Mutating a minibinder against TraN

The target is the conjugative transposon protein TraN from Flavobacteriaceae.

Target sequence: MRLENIVFDKEELYFVIQIRNNSTLDYDLDFLNLSVETRQKGKRKSLQRLYKEPIFKHHLSSKIVVNETVRLIYVMPKFSLSNDRRVILELNEKDGERNIEMKVSHKYINNPN

Starting binder: NLFKIIKYFVGRIYRGGGEVMREKPPITLEELRDLVLEYVREHPEEDNRKKLQLIARIDELIEEEARQ

The two are predicted to dock like this:
Amino acid sequence: MRLENIVFDKEELYFVIQIRNNSTLDYDLDFLNLSVETRQKGKRKSLQRLYKEPIFKHHLSSKIVVNETVRLIYVMPKFSLSNDRRVILELNEKDGERNIEMKVSHKYINNPN
Amino acid sequence: NLFKIIKYFVGRIYRGGGEVMREKPPITLEELRDLVLEYVREHPEEDNRKKLQLIARIDELIEEEARQ
């Protein structure tokens, strides 16, 4: 009988995201998307960005009041995080003017501080 | 500064291998399970099969944590 390493296939990735509105205007949240971006070493042939649908997401409101902090929780299916991949968090505002993109390296996800 | 509104944590309760315990996680497994269950109860009209599977998985993780 062999010990199987099936933990990687059964684990989920849990993202707890805090957003503080430090601006002078309330932020009307349209959506937050999580995607995985893959790039080639040395020469970039294409930038592949794949949206990952969450198993579960939770947030308290669709509006982030000035100076308020909200917590978003995203539970994602497991995916591989290699050196050539990173997570993209895309935060979109209704009316579209303050759209924010955050790139999170695989190192930070594998070893969060 | 409009771009300082994102902060994140990555919780890898099993992928850490060893404990990396500088700070408490921002949410416990039990709290997360309760949030998912609350959502399922409030939204019976939705297809909640994946969420129920997630609850079962979280319960497994809680049991494994208790064995340490």

Every structure and binding effect here comes from computation rather than measurement.

What does Y8R do to predicted binding? Decline. On the binder's strand, Y8 rests against target I17, V104 and Y108, while the arginine variant cannot be placed reliably. A charge probably suits this greasy patch poorly, and the starting binder remains the baseline.

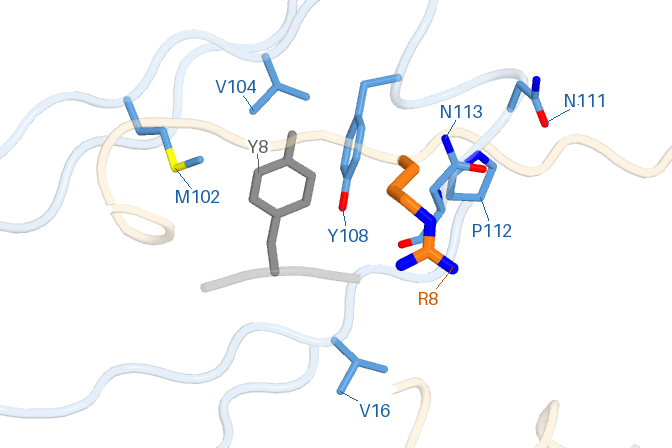
Y8R, overlaid on the earlier pose near target V104 and Y108, with the old side chain gray, the new one orange and target residues blue. The close-ups each come from a single predicted structure, whose polar contacts are dashed; only those that persist from model to model count as bonds in the text.

Is L32A expected to help the binder engage TraN? No, it is detrimental. From the binder's first helix, L32 reaches target Y14, F56 and V75. Alanine is probably too short to fill that hydrophobic space, and no convincing complex emerges.

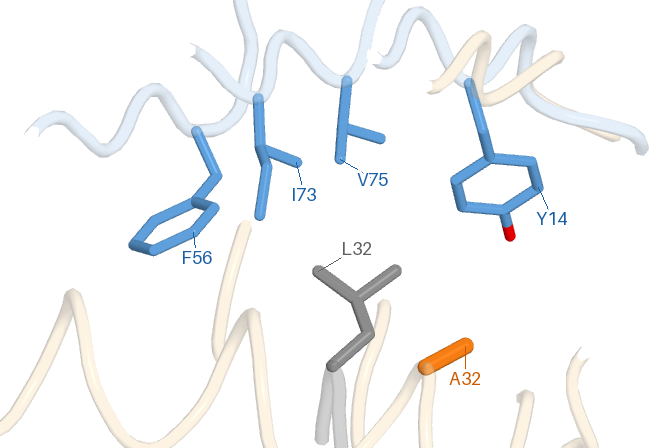
L32A on the earlier pose, beside target Y14, F56 and V75.

Do I6F, K7Q and P26E together raise, lower or preserve predicted affinity? They roughly preserve it. The binder shifts, with position 6 still only grazing TraN. Position 7 loses its backbone hydrogen bond to target Q18, while loop position 26 trades packing against target V16 for a salt bridge with target R71. These changes may cancel.

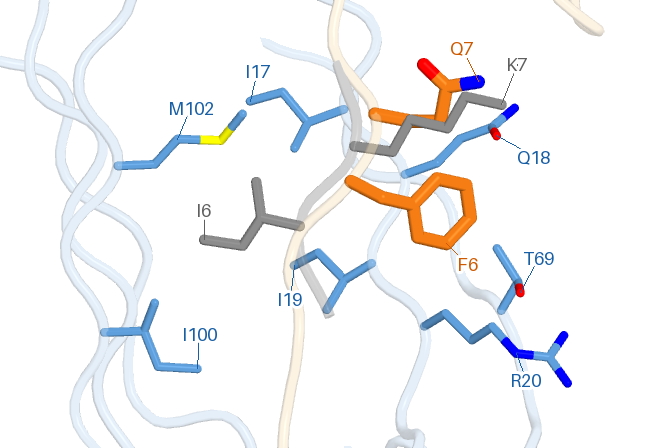
I6F and K7Q near target Q18, I19 and R20.

What is the predicted binding effect of I6Y? Essentially none. Isoleucine brushes target Q18, and tyrosine, in a shifted pose, brushes target Y14. Neither seems to contribute much from this strand position.

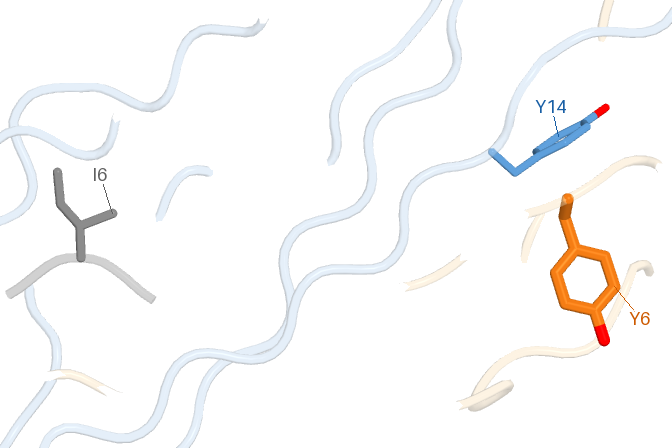
I6Y near target Y14, with the old binder laid onto the new pose.

Does V20N benefit modelled binding? No, it is inconsequential. Neither residue keeps hold of TraN from this binder loop. The pose shifts and binder V10 gains a backbone hydrogen bond with target N113, to no evident advantage.

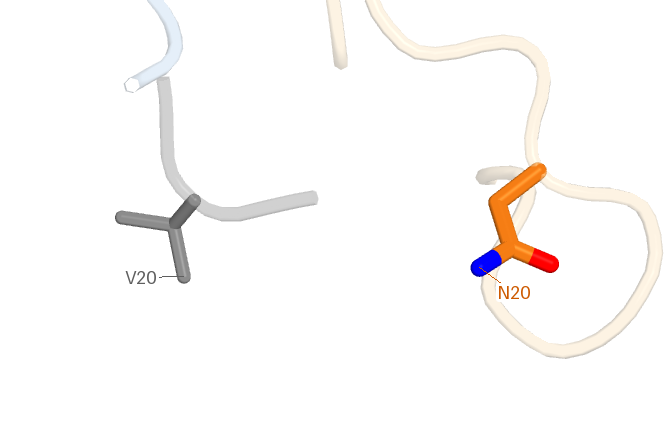
V20N, with the old binder on the new pose and no target residue nearby.

Is I5F predicted to be affinity-enhancing, affinity-reducing or neutral? Neutral. Binder I5 only skims target Q18 and I19, and phenylalanine makes no lasting contact in the shifted complex. There was apparently little to lose.

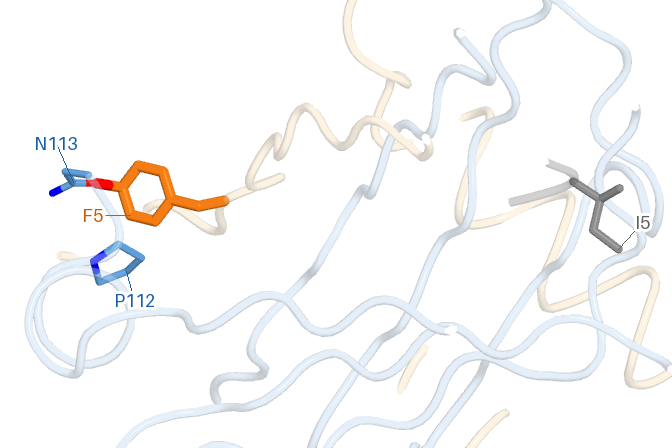
I5F near target P112 and N113, with the old binder on the new pose.

Which word sums up predicted binding with Y8S, V20T and L35N? Decline. The variant has no dependable pose. Small polar residues replace binder Y8, which met target I17, V104 and Y108, and binder L35, which met target F56 and H58. Lost hydrophobic packing is a plausible cause, though no single mutation can be blamed.

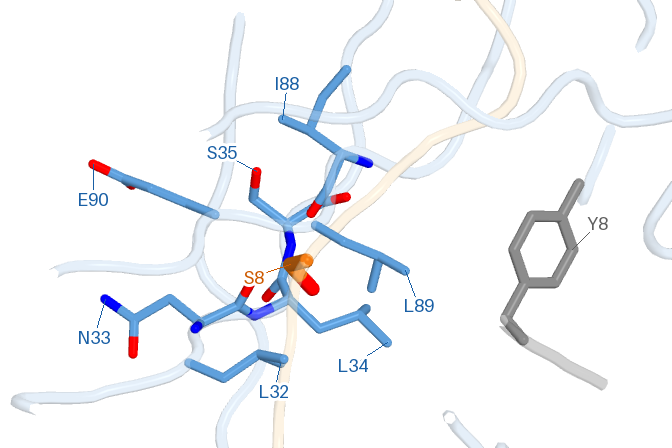
Y8S on the earlier pose, with target L34, I88 and L89.

Can L2W, L35F and V36L be expected to aid binding? No, the combination hurts. In the baseline, binder L2 touches target S23, while binder L35 and V36 lean on target F56. All the replacements are larger, so crowding is possible, but there is no trustworthy pose to confirm it.

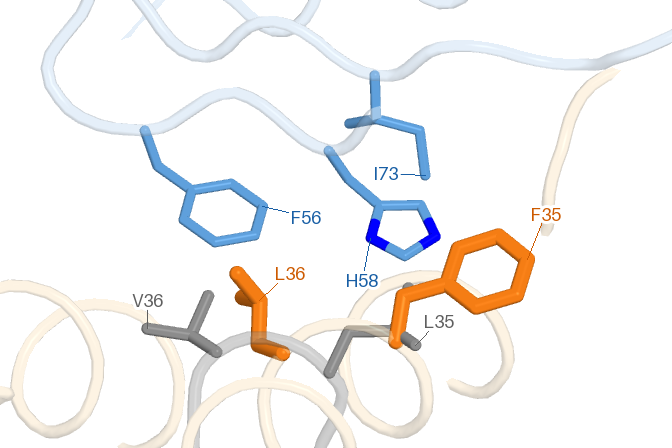
L35F and V36L beside target F56, H58 and I73.

Does R57M strengthen, weaken or preserve computed affinity? It weakens it. On the binder's second helix, R57 lies against target E12 and forms a salt bridge with it. Methionine is long but uncharged, and its placement is uncertain, suggesting that the charge matters.

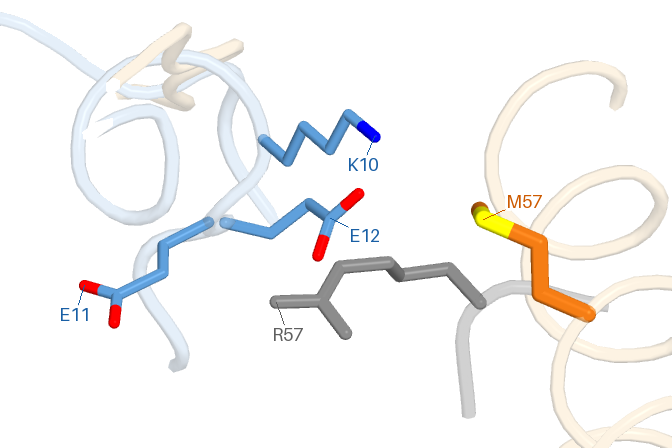
R57M on the earlier pose, near target K10, E11 and E12.

In brief, what does L2F do to predicted binding? A large improvement, making this design the baseline. The binder's loop residue still touches target S23 and adds a backbone hydrogen bond with target N22. As the pose shifts, binder F9 takes over from L32 against target Y14, and binder V10 hydrogen-bonds to target N113. The ring may help by reseating the strand, since backbone bonds need no particular side chain.

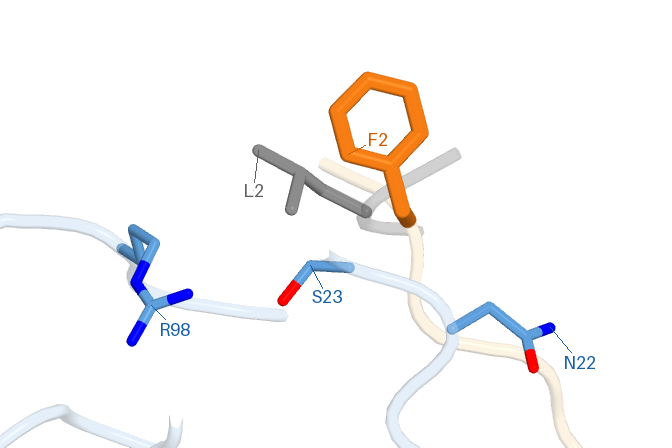
L2F beside target N22, S23 and R98.

Is K4I beneficial for modelled binding? No, it is strongly detrimental. Binder K4 pairs its backbone with target R20, whereas isoleucine settles against target I19 and M102. The binder's tip gains backbone bonds, but its K7 and F9 lose theirs to target Q18 and V16. The new hydrophobic contact seems to pull the strand out of alignment.

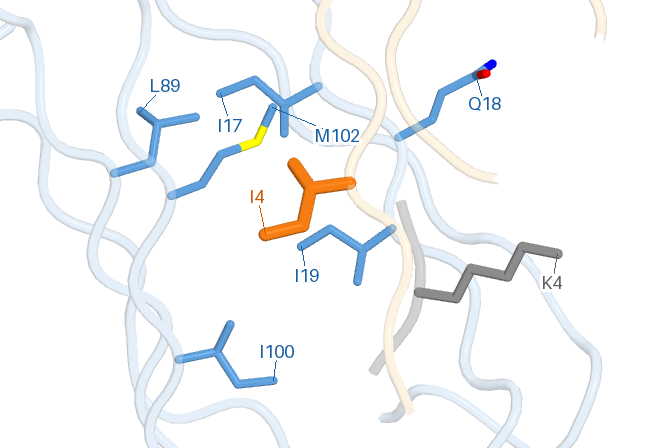
K4I near target I19 and M102, with the old binder on the new pose.

Does F3Y enhance, reduce or maintain predicted affinity? It reduces it sharply. Binder F3 nestles among target I19, N21, Y27 and I100. With tyrosine, the binder adopts a different pose, and this residue's backbone bonds to target N113. The original niche may not accommodate the added hydroxyl.

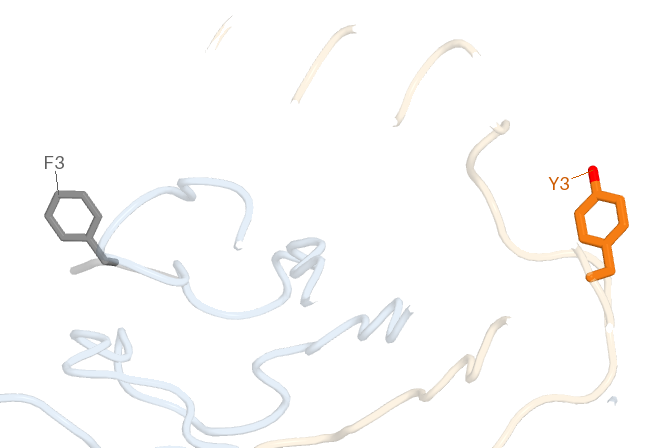
F3Y, with the old binder on the new pose and no target residue within range.

What is the predicted consequence of F9L, I13F and E23F? A steep decline, with no reliable pose. Binder F9 and I13 both touch target Y14 and pair with the target backbone at V16 and E12, while binder E23 bonds to target N113. Reshaping this cluster may spoil its fit, but the individual effects cannot be separated.

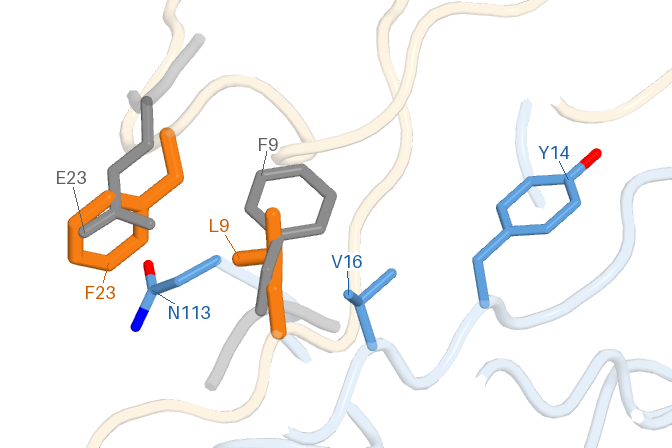
F9L and E23F near target Y14, V16 and N113.

Do Y8I, V10I and R57K improve computed binding? No, they make little difference. Binder position 8 keeps target I17 and exchanges V104 and Y108 for L89 and M102, while binder I10 picks up target Y108 and P112. Lysine retains the salt bridge to target E12. Conserving hydrophobicity and charge probably explains the tolerance.

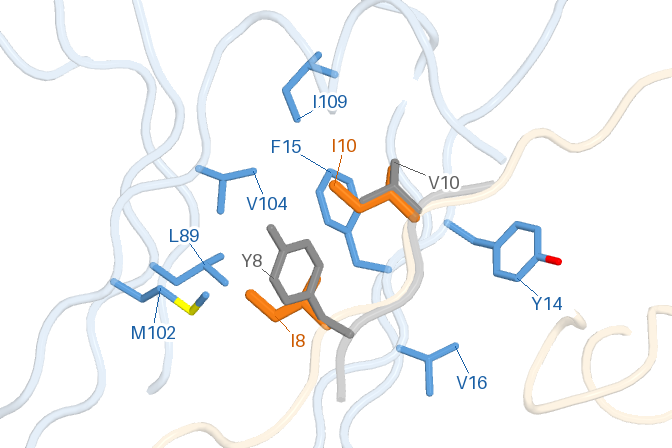
V10I and Y8I among target F15, L89 and M102.

Are K7R, Y8I and V10I together predicted to be helpful, harmful or neutral? Neutral. Binder R7 keeps the backbone bond to target Q18 and adds packing there, binder I8 meets target M102, and binder I10 reaches target Y108. Losses elsewhere, including binder E31's salt bridge to target R71, may offset the gains.

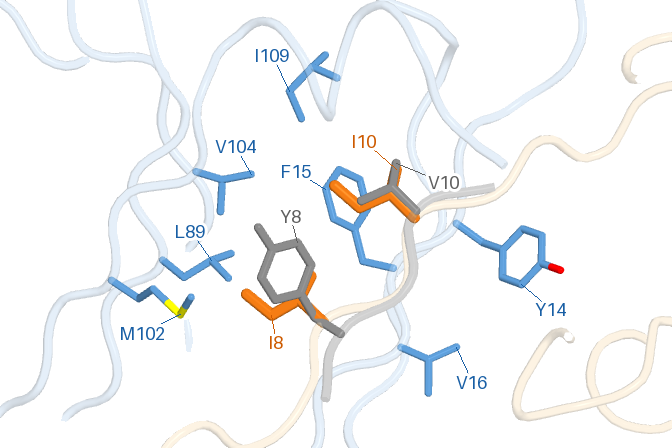
V10I and Y8I near target F15, M102 and V104.

What change in predicted binding comes from V10I alone? Practically none. The extra methyl group reaches target Y108, while contacts with target F15 and N113 persist. Binder I5 and I6 gain packing, but binder E31 again loses its salt bridge. The baseline still carries only L2F.

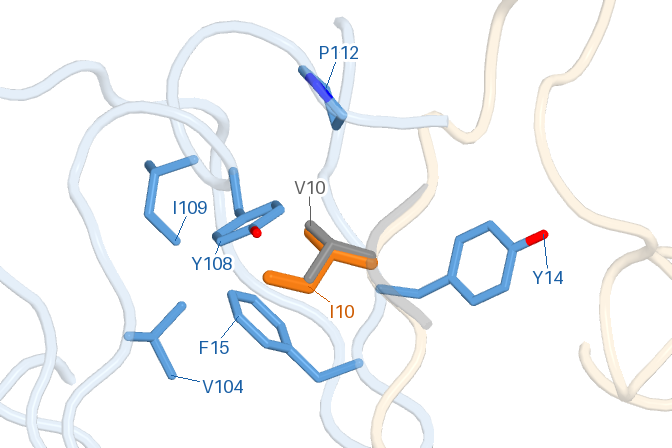
V10I beside target F15, Y108 and I109.

Should F2Y, F3Y and R57L be expected to favor binding? No, they are highly detrimental, leaving no credible pose. Hydroxyls are added to rings that sat by target S23 and I100, and the charge facing target E12 disappears. F3Y already does harm alone, while the other mutations' shares are unknown.

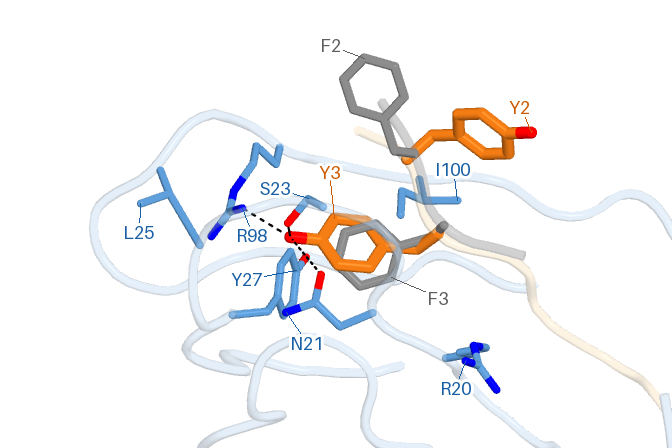
F3Y and F2Y near target N21, S23, Y27 and I100.

Do I5M, I13Y and P26R raise, lower or preserve modelled affinity? They lower it greatly. Binder I5 rested on target M102, I13 on target E12 and Y14, and P26 on target V16. Extra bulk at 13 or a looser loop without proline could be responsible, but the complex is too uncertain to tell.

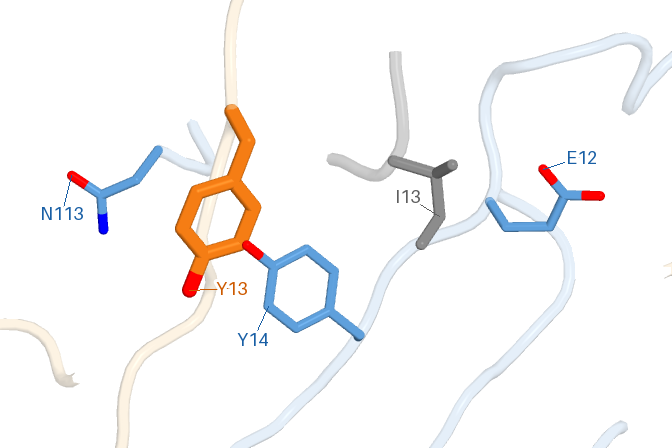
I13Y on the earlier pose, beside target E12, Y14 and N113.

In short, what do K4I, V10I and Y14A do to predicted binding? A large improvement, and all are kept. Binder I4 now sits among target N21, Y27 and I100, where binder F3 used to be, while binder F3 and I5 pair with the target backbone at N22 and R20. Binder I10 adds target Y108, and binder position 14 moves from target K10 to E11.

The start of the strand appears to slide by a residue while the rest stays paired. Alone, K4I is predicted to be very harmful and V10I neutral, and Y14A is untested by itself, so the credit belongs to the combination.

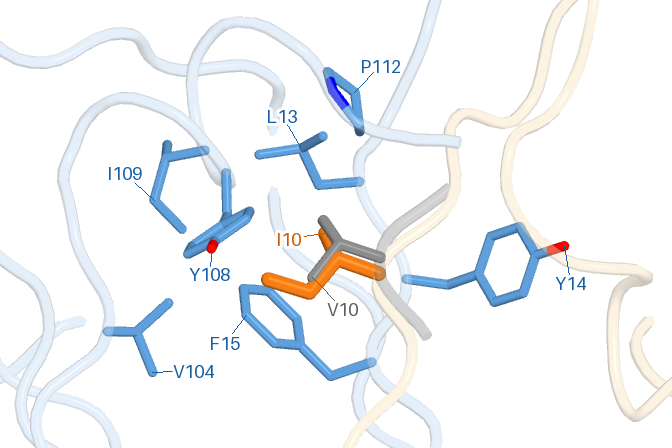
V10I among target F15, Y108 and P112.

This design, carrying L2F, K4I, V10I and Y14A, is the best overall. Its interface is confidently modelled, and it is predicted to bind far better than the start.

Final binder: NFFIIIKYFIGRIARGGGEVMREKPPITLEELRDLVLEYVREHPEEDNRKKLQLIARIDELIEEEARQ

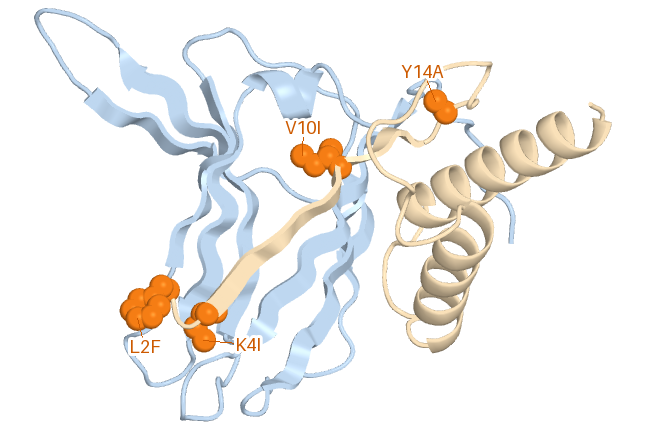
The whole final complex, with the target pale blue, the binder pale orange and the mutated side chains as orange spheres.

The predictions favor a binder strand whose backbone pairs along target E12 to S23 and also bonds to target N113. Hydrophobic side chains support it: in the best design, binder I4 and I6 lie by target I100, Y8 by target M102 and V104, I10 by target F15 and Y108, and F9 and I13 by target Y14. Phenylalanine is preferred over leucine at binder position 2, and isoleucine is tolerated at 8 in the combinations tried. From the helices, the models favor hydrophobic L32, L35, V36 and Y39 around target F56, plus a positive charge at 57 facing target E12.

They argue against arginine at binder position 8, alanine at 32, tyrosine at 3 and an uncharged residue at 57. Isoleucine at 4 is favored only alongside its companion mutations, so new packing seems worthwhile only when the strand keeps its backbone pairing.